Redesigning a nanobody against a HotDog-fold protein

A glutamate on one of the target's helices stood out in the binding site, its carboxylate held by both backbone and side-chain hydrogen bonds from a nanobody loop. The target was a HotDog ACOT-type domain-containing protein from Clostridiales bacterium 38-18. Every structure and outcome here reflects a prediction model's view of the interface, and none was measured in a laboratory.

Target sequence: MLKTSRLIKSEDLNHHGTLFAGRMAEWFVEASFGAAAVAVKNPDQIVCLKVHGLEFRRPAKKGDLIELTAQIANHGRTSITVHCDAKSAISHEPYVSGFITFVNVDEMGNKQPHNLEISYETEELKRLNLEAKALK

Starting nanobody: QVQLQESGGGLVQPGGSLRLSCAASGSISSLNVMGWYRQTPGNQRELVATITSGGIIIYADSLKGRFTISRENAENTVYLQMNSLKPEDTAIYYCKYLKFTSDFRFKSYWGQGTQVTVSS

Modelled complex:
């Protein structure tokens, strides 16, 4: 599990005074990438294969403190699927959630086994694992 | 088109300290990873430490505790504080900038390297 925090500033806002969707997407991708890169202990081995969509539930505003939580939810021989969700650090109200699949690669960009040993034993991880396996 | 300017290498006695700096310029992305890799003759470059623009840090397992990576986002600059240096830390240290692209890939840029030599 990887957690990151972001304070919403004026520079992050769109013309409606809410967090720019592109900025949230960047933070979402960064947190998800970080969870995969930490697991394989090398950011060079991780490339994004697919963003399975972002479910935006509510807008974020200037001064909001957002906590992004990223967890590995599934893996194949070369693939790593990460669930990330962004919530208020104060109220815990949800802003966005989604899944991203990464692939472990060699220096030439070819897929290679990551050899991770991950178990999905908590009730939350079991649920996320089932959801991740249903992605296609 | 990212340019990297490294500094801070040199000769140091065993047990000493050095601080490496790397400033990135050009087509900077808000999502990026900066870090340090090192290479000895006849070997592949190995990870030392990386830090994302959001502050996510990865250290090589063998170097944890002696080396500290940090960054200043306003200047797009990454630092490596190296303490308790040993002769086996002698290497060329390369700065790396990993830029996020819109096609869901990262593009890598490397510095020219700075020599760190630990000997009496």
């Amino acid at each position: 599990m990887l957690k990151t925090s972001r304070l919403i500033k004026s520079e992050d806002l769109n013309h409606h005074g809410t967090l720019f969707a592109g900025r949230m997407a960047e933070w979402f991708v960064e947190a998800s990438f970080g969870a995969a890169a930490v697991a394989v202990k090398n950011p060079d081995q991780i490339v994004c294969l697919k963003v399975h969509g972002l479910e935006f539930r509510r807008p974020a505003k200037k001064g909001d403190l957002i906590e992004l939580t990223a967890q590995i939810a599934n893996h194949g021989r070369t693939s790593i699927t990460v669930h990330c969700d962004a919530k208020s650090a104060i109220s815990h109200e949800p802003y966005v959630s989604g899944f991203i699949t990464f692939v472990n690669v060699d220096e030439m960009g070819n897929k290679q086994p990551h050899n991770l040993e991950i178990s999905y034993e908590t009730e939350e991880l079991k649920r996320l694992n089932l959801e991740a396996k249903a992605l296609k | 088109q990212v340019q990297l300017q490294e500094s801070g290498g040199g000769l140091v006695q065993p047990g000493g300290s050095l601080r490496l700096s790397c400033a990135a310029s050009g087509s900077i992305s808000s999502l990026n990873v900066m870090g340090w890799y090192r290479q000895t003759p006849g070997n592949q470059r190995e990870l030392v430490a990386t830090i994302t623009s959001g502050g996510i840090i990865i250290y090589a397992d063998s170097l944890k505790g002696r080396f500290t990576i940090s960054r200043e986002n306003a200047e797009n600059t990454v630092y490596l504080q190296m303490n308790s240096l040993k002769p086996e830390d002698t290497a060329i240290y390369y700065c790396k900038y990993l830029k996020f692209t819109s096609d869901f890939r990262f593009k890598s840029y490397w510095g020219q390297g700075t020599q760190v030599t630990v000997s009496s």

Numbering runs sequentially along each chain, without an antibody scheme. That glutamate was the target's Glu30, bonded to Thr52, Ser53 and Gly54 in the binder's CDR2. Nearby, the binder's Ile56 and Ile58 covered largely nonpolar surface, while its Asp61 and Lys96 formed salt bridges with the target's Lys41 and Asp44. Substitutions always refer to the binder, and each variant was built on and compared with the incumbent, the best design up to that point.

The first variant combined L31K in CDR1 with T52N and I58D in CDR2. Leu31 had rested against the target's Val29 and Glu30, Thr52 had bonded to Glu30, and Ile58 had covered Ala37, Val38, Lys41 and Pro43. The predicted verdict was worse binding. No reliable pose emerged, but placing charges at nonpolar contacts may have been costly.

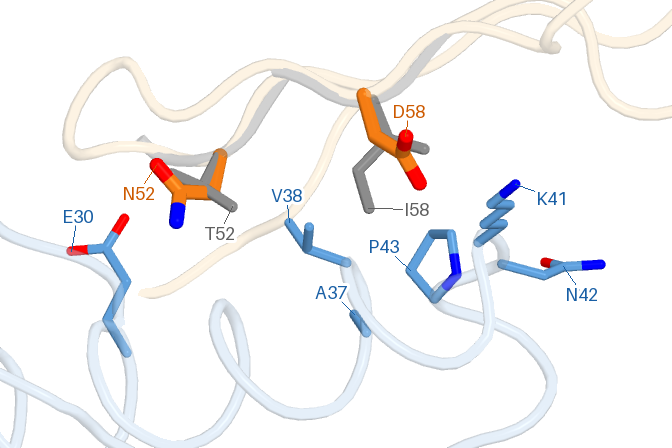
I58D and T52N overlaid on the earlier pose near target Glu30, Val38 and Lys41, with old side chains gray, new ones orange and target residues blue. In every panel, a dashed line is a polar contact in that particular model; the text goes by what most predictions agree on, which may be fewer bonds.

G54F replaced the CDR2 glycine whose backbone bonded to the target's Glu30. Following this substitution, the binder was expected to hold less tightly. The model could not place it confidently, perhaps because a phenyl ring needed room that was unavailable.

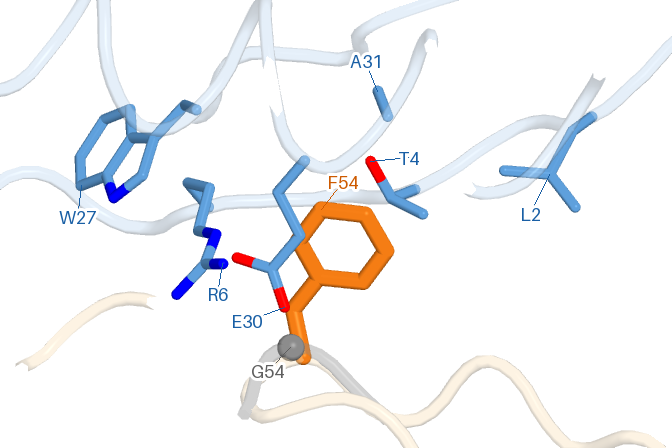
G54F near target Arg6, Trp27 and Glu30.

G54R put a long, positive side chain on the same backbone. Its predicted affinity trailed the incumbent's, and its pose was uncertain. Any attraction to the target's Glu30 may have been outweighed by bulk.

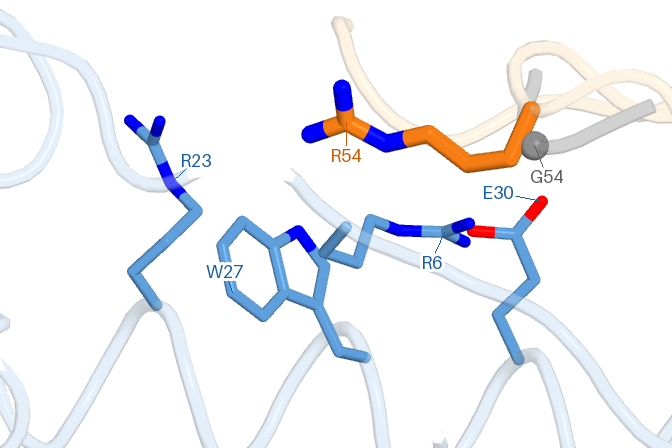
G54R near target Arg6, Arg23 and Glu30.

G54I gave that position a branched, nonpolar side chain. It seemed to diminish predicted affinity, again without a dependable pose. Such different replacements faring alike suggested a need for glycine's small size or backbone flexibility.

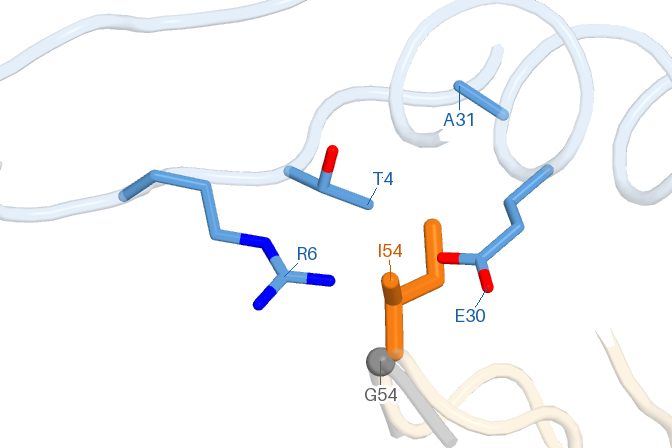
G54I near target Thr4, Arg6 and Glu30.

L31R, T52N and I58G returned to the leucine beside the target's Val29, the threonine bonded to Glu30 and the isoleucine over Ala37 and Val38. From what the model said, they likely diminished binding. The pose was unresolved. Glycine would have left the nonpolar patch uncovered, though any of the substitutions could have contributed.

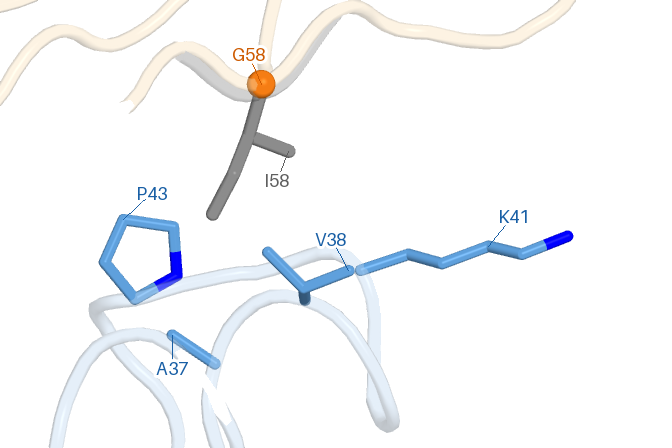
I58G overlaid on the earlier pose near target Ala37, Val38, Lys41 and Pro43.

V33F, I58E and F106L altered that isoleucine along with the binder's Val33 in CDR1 and Phe106 in CDR3, both of which touched the target's Phe33. Once they were made, the modelled interaction was undermined. No convincing pose remained, possibly because the fit around the target's ring changed while a charge arrived at the nonpolar patch.

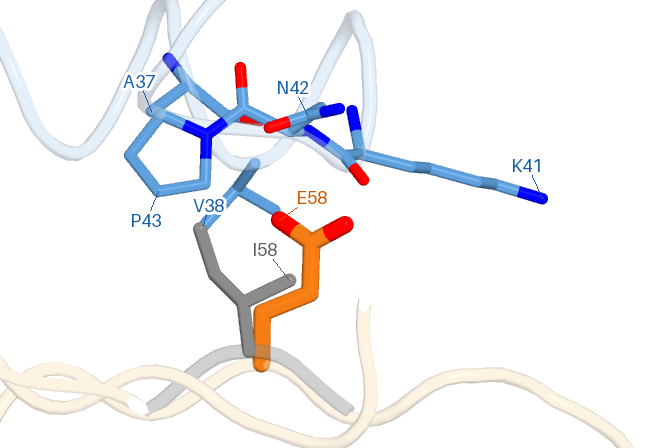
I58E overlaid on the earlier pose near target Val38, Lys41 and Pro43.

F104V shrank a CDR3 residue that lay against Cys48 and Val51 on a target strand. The computed verdict was weaker binding, with no settled pose. Valine kept the nonpolar character but probably lacked the reach.

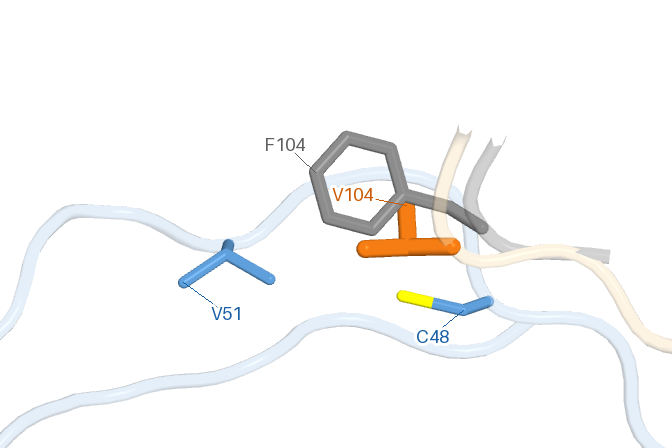
F104V near target Cys48 and Val51.

L31V, F100L and F106M changed Leu31, beside the target's Val29 and Glu30, and the CDR3 phenylalanines touching its Val29 and Phe33, respectively. Following these substitutions, the binder was predicted to hold more tightly, and it became the incumbent. Binder Val31 now met Glu26 and Glu30, Leu100 met Glu26 and Val29, and Met106 stayed against Phe33. The binder's Ser53 gained a hydrogen bond to the target's Arg6, while Thr52 lost its bond to Glu30. Trimmer nonpolar side chains may have seated the loops better, but their contributions could not be separated.

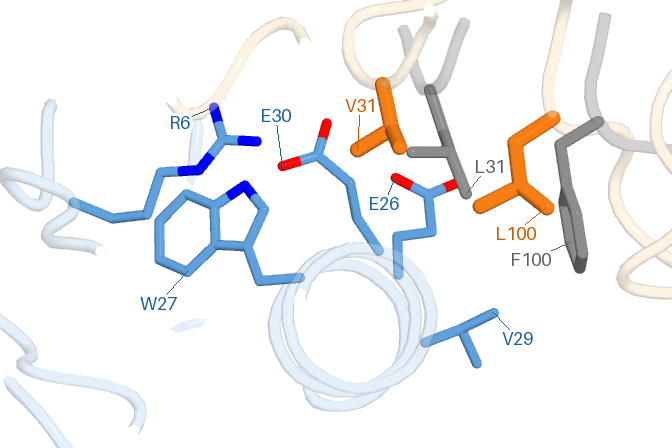
L31V and F100L near target Glu26, Val29 and Glu30.

S30R, I58V and F104W replaced a CDR1 serine bonded to the target's Glu26, the isoleucine on Ala37, Val38 and Lys41, and the phenylalanine now touching Val29 and Val51. Predicted affinity fell far below the incumbent's. With no trustworthy pose, the cause stayed unclear.

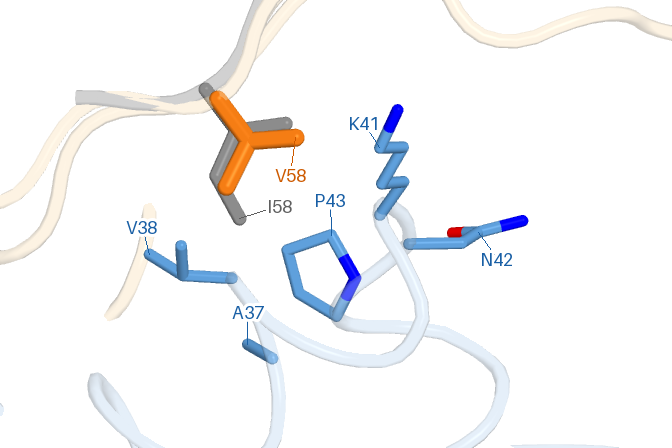
I58V near target Ala37, Val38 and Lys41.

V31P, S53T and G54S all changed residues touching the target's Glu30, with Val31 also contacting Glu26 and Ser53 bonding to Arg6. Together they seemed to reduce affinity in the model. Binder Pro31 kept valine's contacts and Ser54 added a side-chain bond to Glu30, but Thr53 retained only the backbone bond. The binder's Ser30 and Leu100 also lost Glu26. The new hydrogen bonding apparently did not repay these losses.

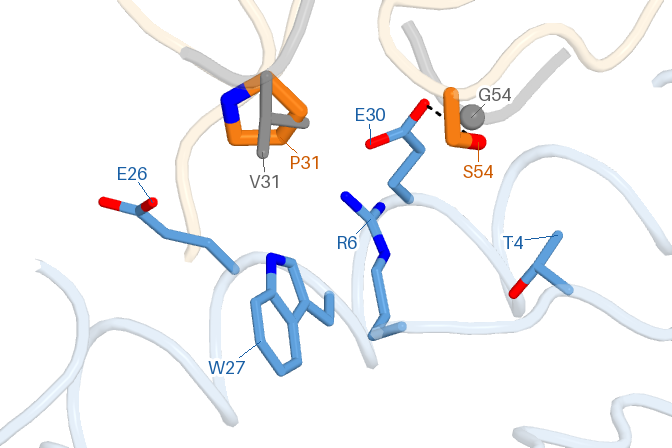
V31P and G54S near target Arg6, Glu26 and Glu30.

S30R was then tried alone, replacing the serine bonded to the target's Glu26. According to the model, it likely diminished binding by a large margin. The arginine formed a salt bridge with Glu26 but also pressed against the target's like-charged Arg23, and the binder's Ser53 lost its bond to Arg6. Repulsion or a shifted CDR2 may have outweighed the salt bridge in this setting.

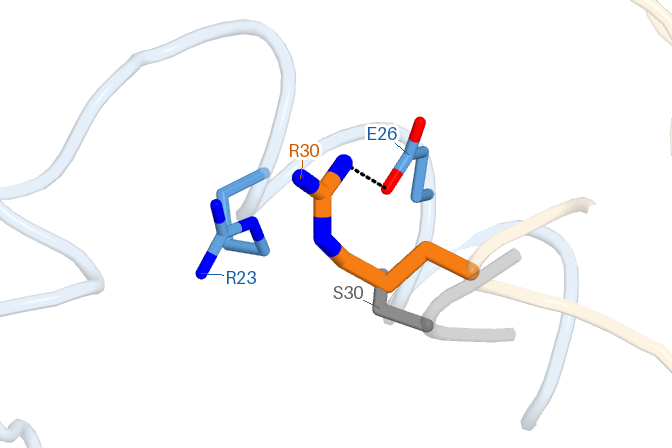
S30R near target Arg23 and Glu26.

N32Y, L98T and L100E changed Asn32 in CDR1, which grazed the target's Glu30, Leu98 in CDR3, which brushed Pro43 and Asp44, and Leu100, which lay on Glu26 and Val29. Once they were made, the predicted interaction was greatly weakened. The pose was indeterminate, but a new glutamate facing the target's Glu26 was a plausible liability.

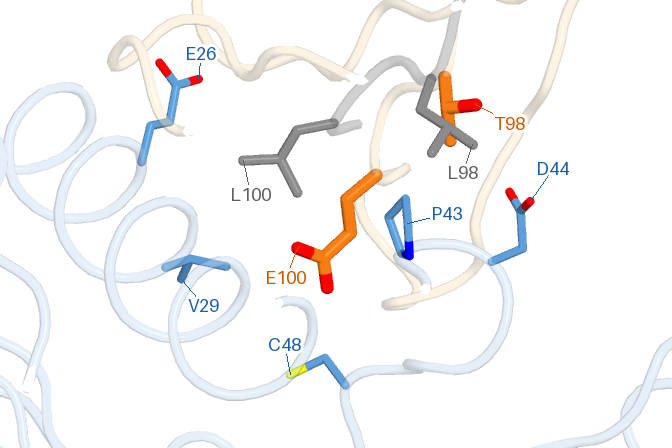
L100E and L98T overlaid on the earlier pose near target Glu26, Val29, Pro43 and Asp44.

S53A, I58T and L100V altered the serine bonded to the target's Arg6 and Glu30, the isoleucine over Ala37 and Val38, and the leucine on Glu26 and Val29. The computed verdict was much worse binding, with no credible pose. Losing the serine hydroxyl while shortening the nonpolar side chains probably removed too much support.

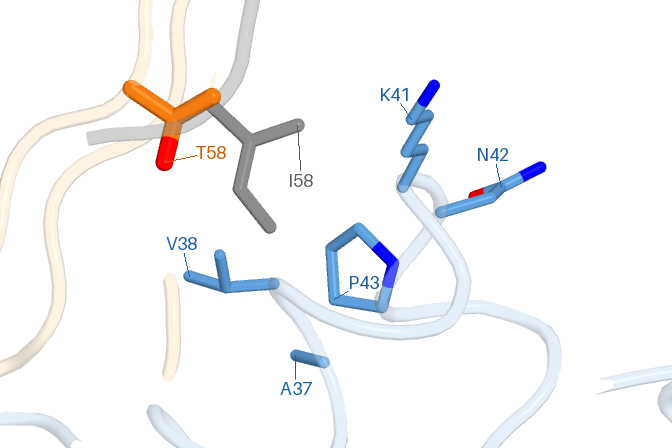
I58T near target Ala37, Val38 and Lys41.

S30R next came with M106F and S108G. Ser30 had bonded to the target's Glu26 and Met106 had touched Phe33, while Ser108 in CDR3 had no lasting contact. Following these substitutions, the binder was expected to hold far more tightly, and it became the incumbent. Binder Arg30 still lay against Arg23, now without the salt bridge, the restored Phe106 met Phe33, and Gly108 made no steady contact. In the framework, Tyr37 switched its hydrogen bond from the target's Asp44 to Asn42, which Leu47 also reached. Since S30R alone had fared so poorly, the gain presumably depended on one or both CDR3 substitutions, perhaps through a better ring fit or a more flexible loop.

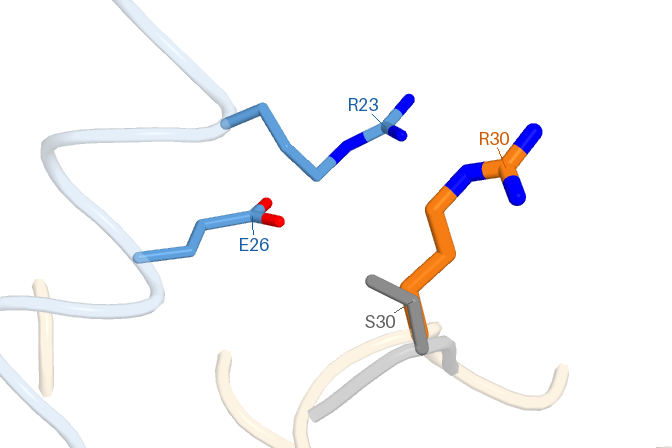
S30R near target Arg23 and Glu26.

V31R, T50M and T52S replaced the valine on the target's Glu26 and Glu30 and the CDR2 threonines touching Pro43 and Glu30, respectively. The modelled affinity trailed the incumbent's badly. No clear pose was found, although arginine and methionine may have crowded close-fitting positions.

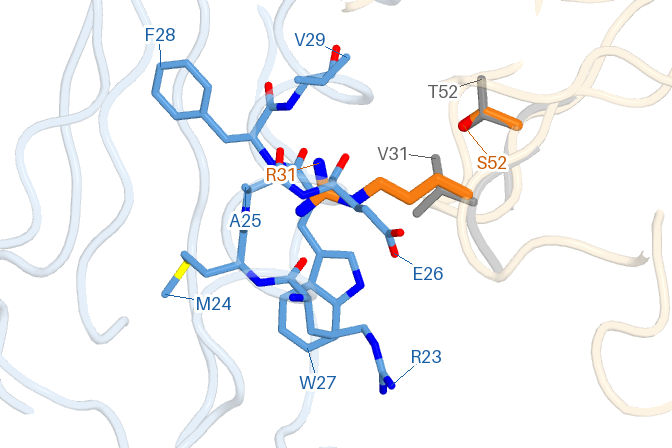
V31R and T52S overlaid on the earlier pose near target Glu26, Trp27 and Val29.

I28V shortened a CDR1 residue with no persistent target contact. It seemed to leave predicted affinity about intact, and the incumbent stayed. The valine also remained clear of the target, which probably explained the indifference.

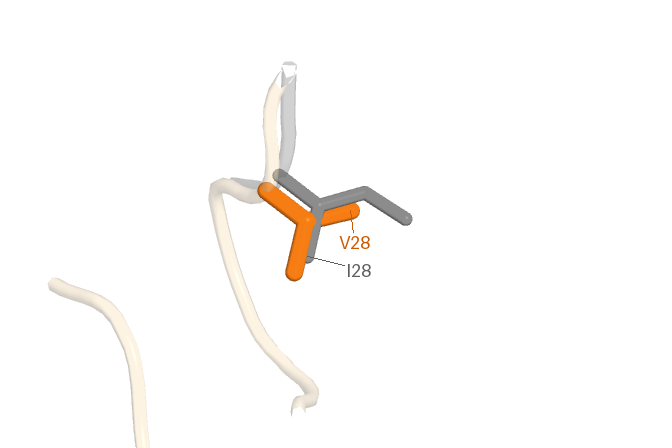
I28V, with no target residue close enough to be drawn.

R30Y replaced the arginine lying against the target's Arg23. From what the model said, it likely had little effect on binding, and it was not kept. The tyrosine touched the target's Arg23 and Trp27 and hydrogen-bonded to Asp12, while the binder's framework lost its contacts with Asn42. Gains and losses may have cancelled.

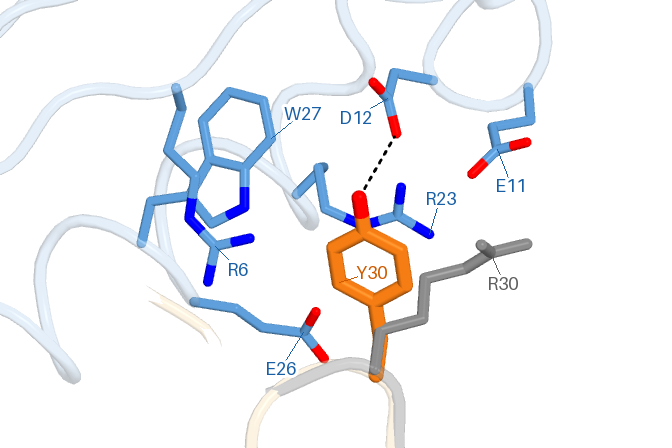
R30Y near target Asp12, Arg23 and Trp27.

R30N exchanged the same arginine beside the target's Arg23 for asparagine. Once it was made, the predicted interaction was strengthened, and this variant became the incumbent. Binder Asn30 kept the Arg23 contact, Tyr37 bonded to Asp44 again, and Phe104 and Arg105 reached the target's Cys48 and Val47, respectively. Relief of repulsion may have helped, but tyrosine had also removed the charge without a gain, so asparagine's smaller size possibly mattered too.

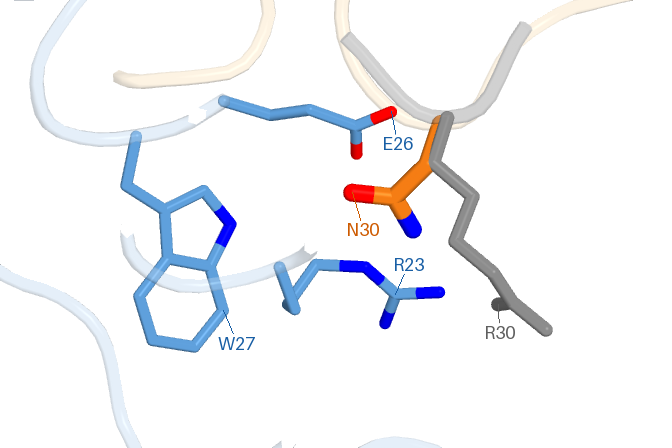
R30N near target Arg23, Glu26 and Trp27.

That variant was the best overall. It differed from the start by S30N, L31V, F100L and S108G, and was predicted to bind far better, with a confidently modelled interface.

Final nanobody: QVQLQESGGGLVQPGGSLRLSCAASGSISNVNVMGWYRQTPGNQRELVATITSGGIIIYADSLKGRFTISRENAENTVYLQMNSLKPEDTAIYYCKYLKLTSDFRFKGYWGQGTQVTVSS

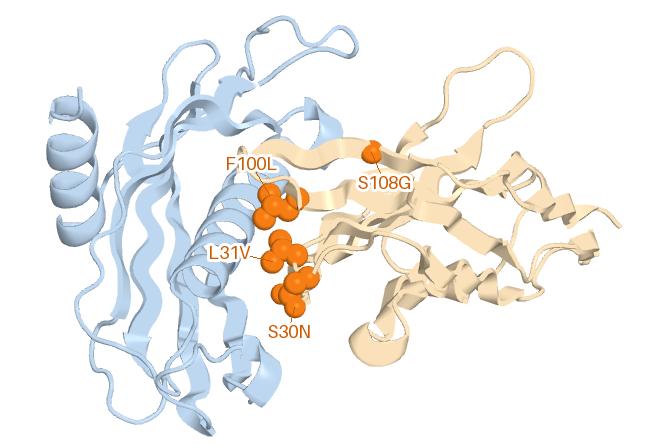
The final complex, with the target pale blue, the binder pale orange and side chains that differ from the start as orange spheres.

For this target, the predictions favored a compact CDR2, with binder Thr52, Ser53 and Gly54 bonding to the target's Glu30 and Ser53 also reaching Arg6. They favored nonpolar side chains around it: binder Ile56 on the target's Leu2, Thr4 and Gly34, Ile58 on Ala37 and Val38, Val31 and Leu100 against Glu26, Phe104 on Val29, Cys48 and Val51, and Phe106 on Phe33. The salt bridges from binder Asp61 and Lys96 to the target's Lys41 and Asp44 persisted, though neither was tested. At binder position 30, small, neutral asparagine did best beside the target's Arg23.

The clearest things to avoid were a bulky residue at binder position 54 and a small one like valine at 104. Charges at 31, 58 or 100 and shorter side chains at 58 also appeared only in variants predicted to bind worse, though always alongside other substitutions.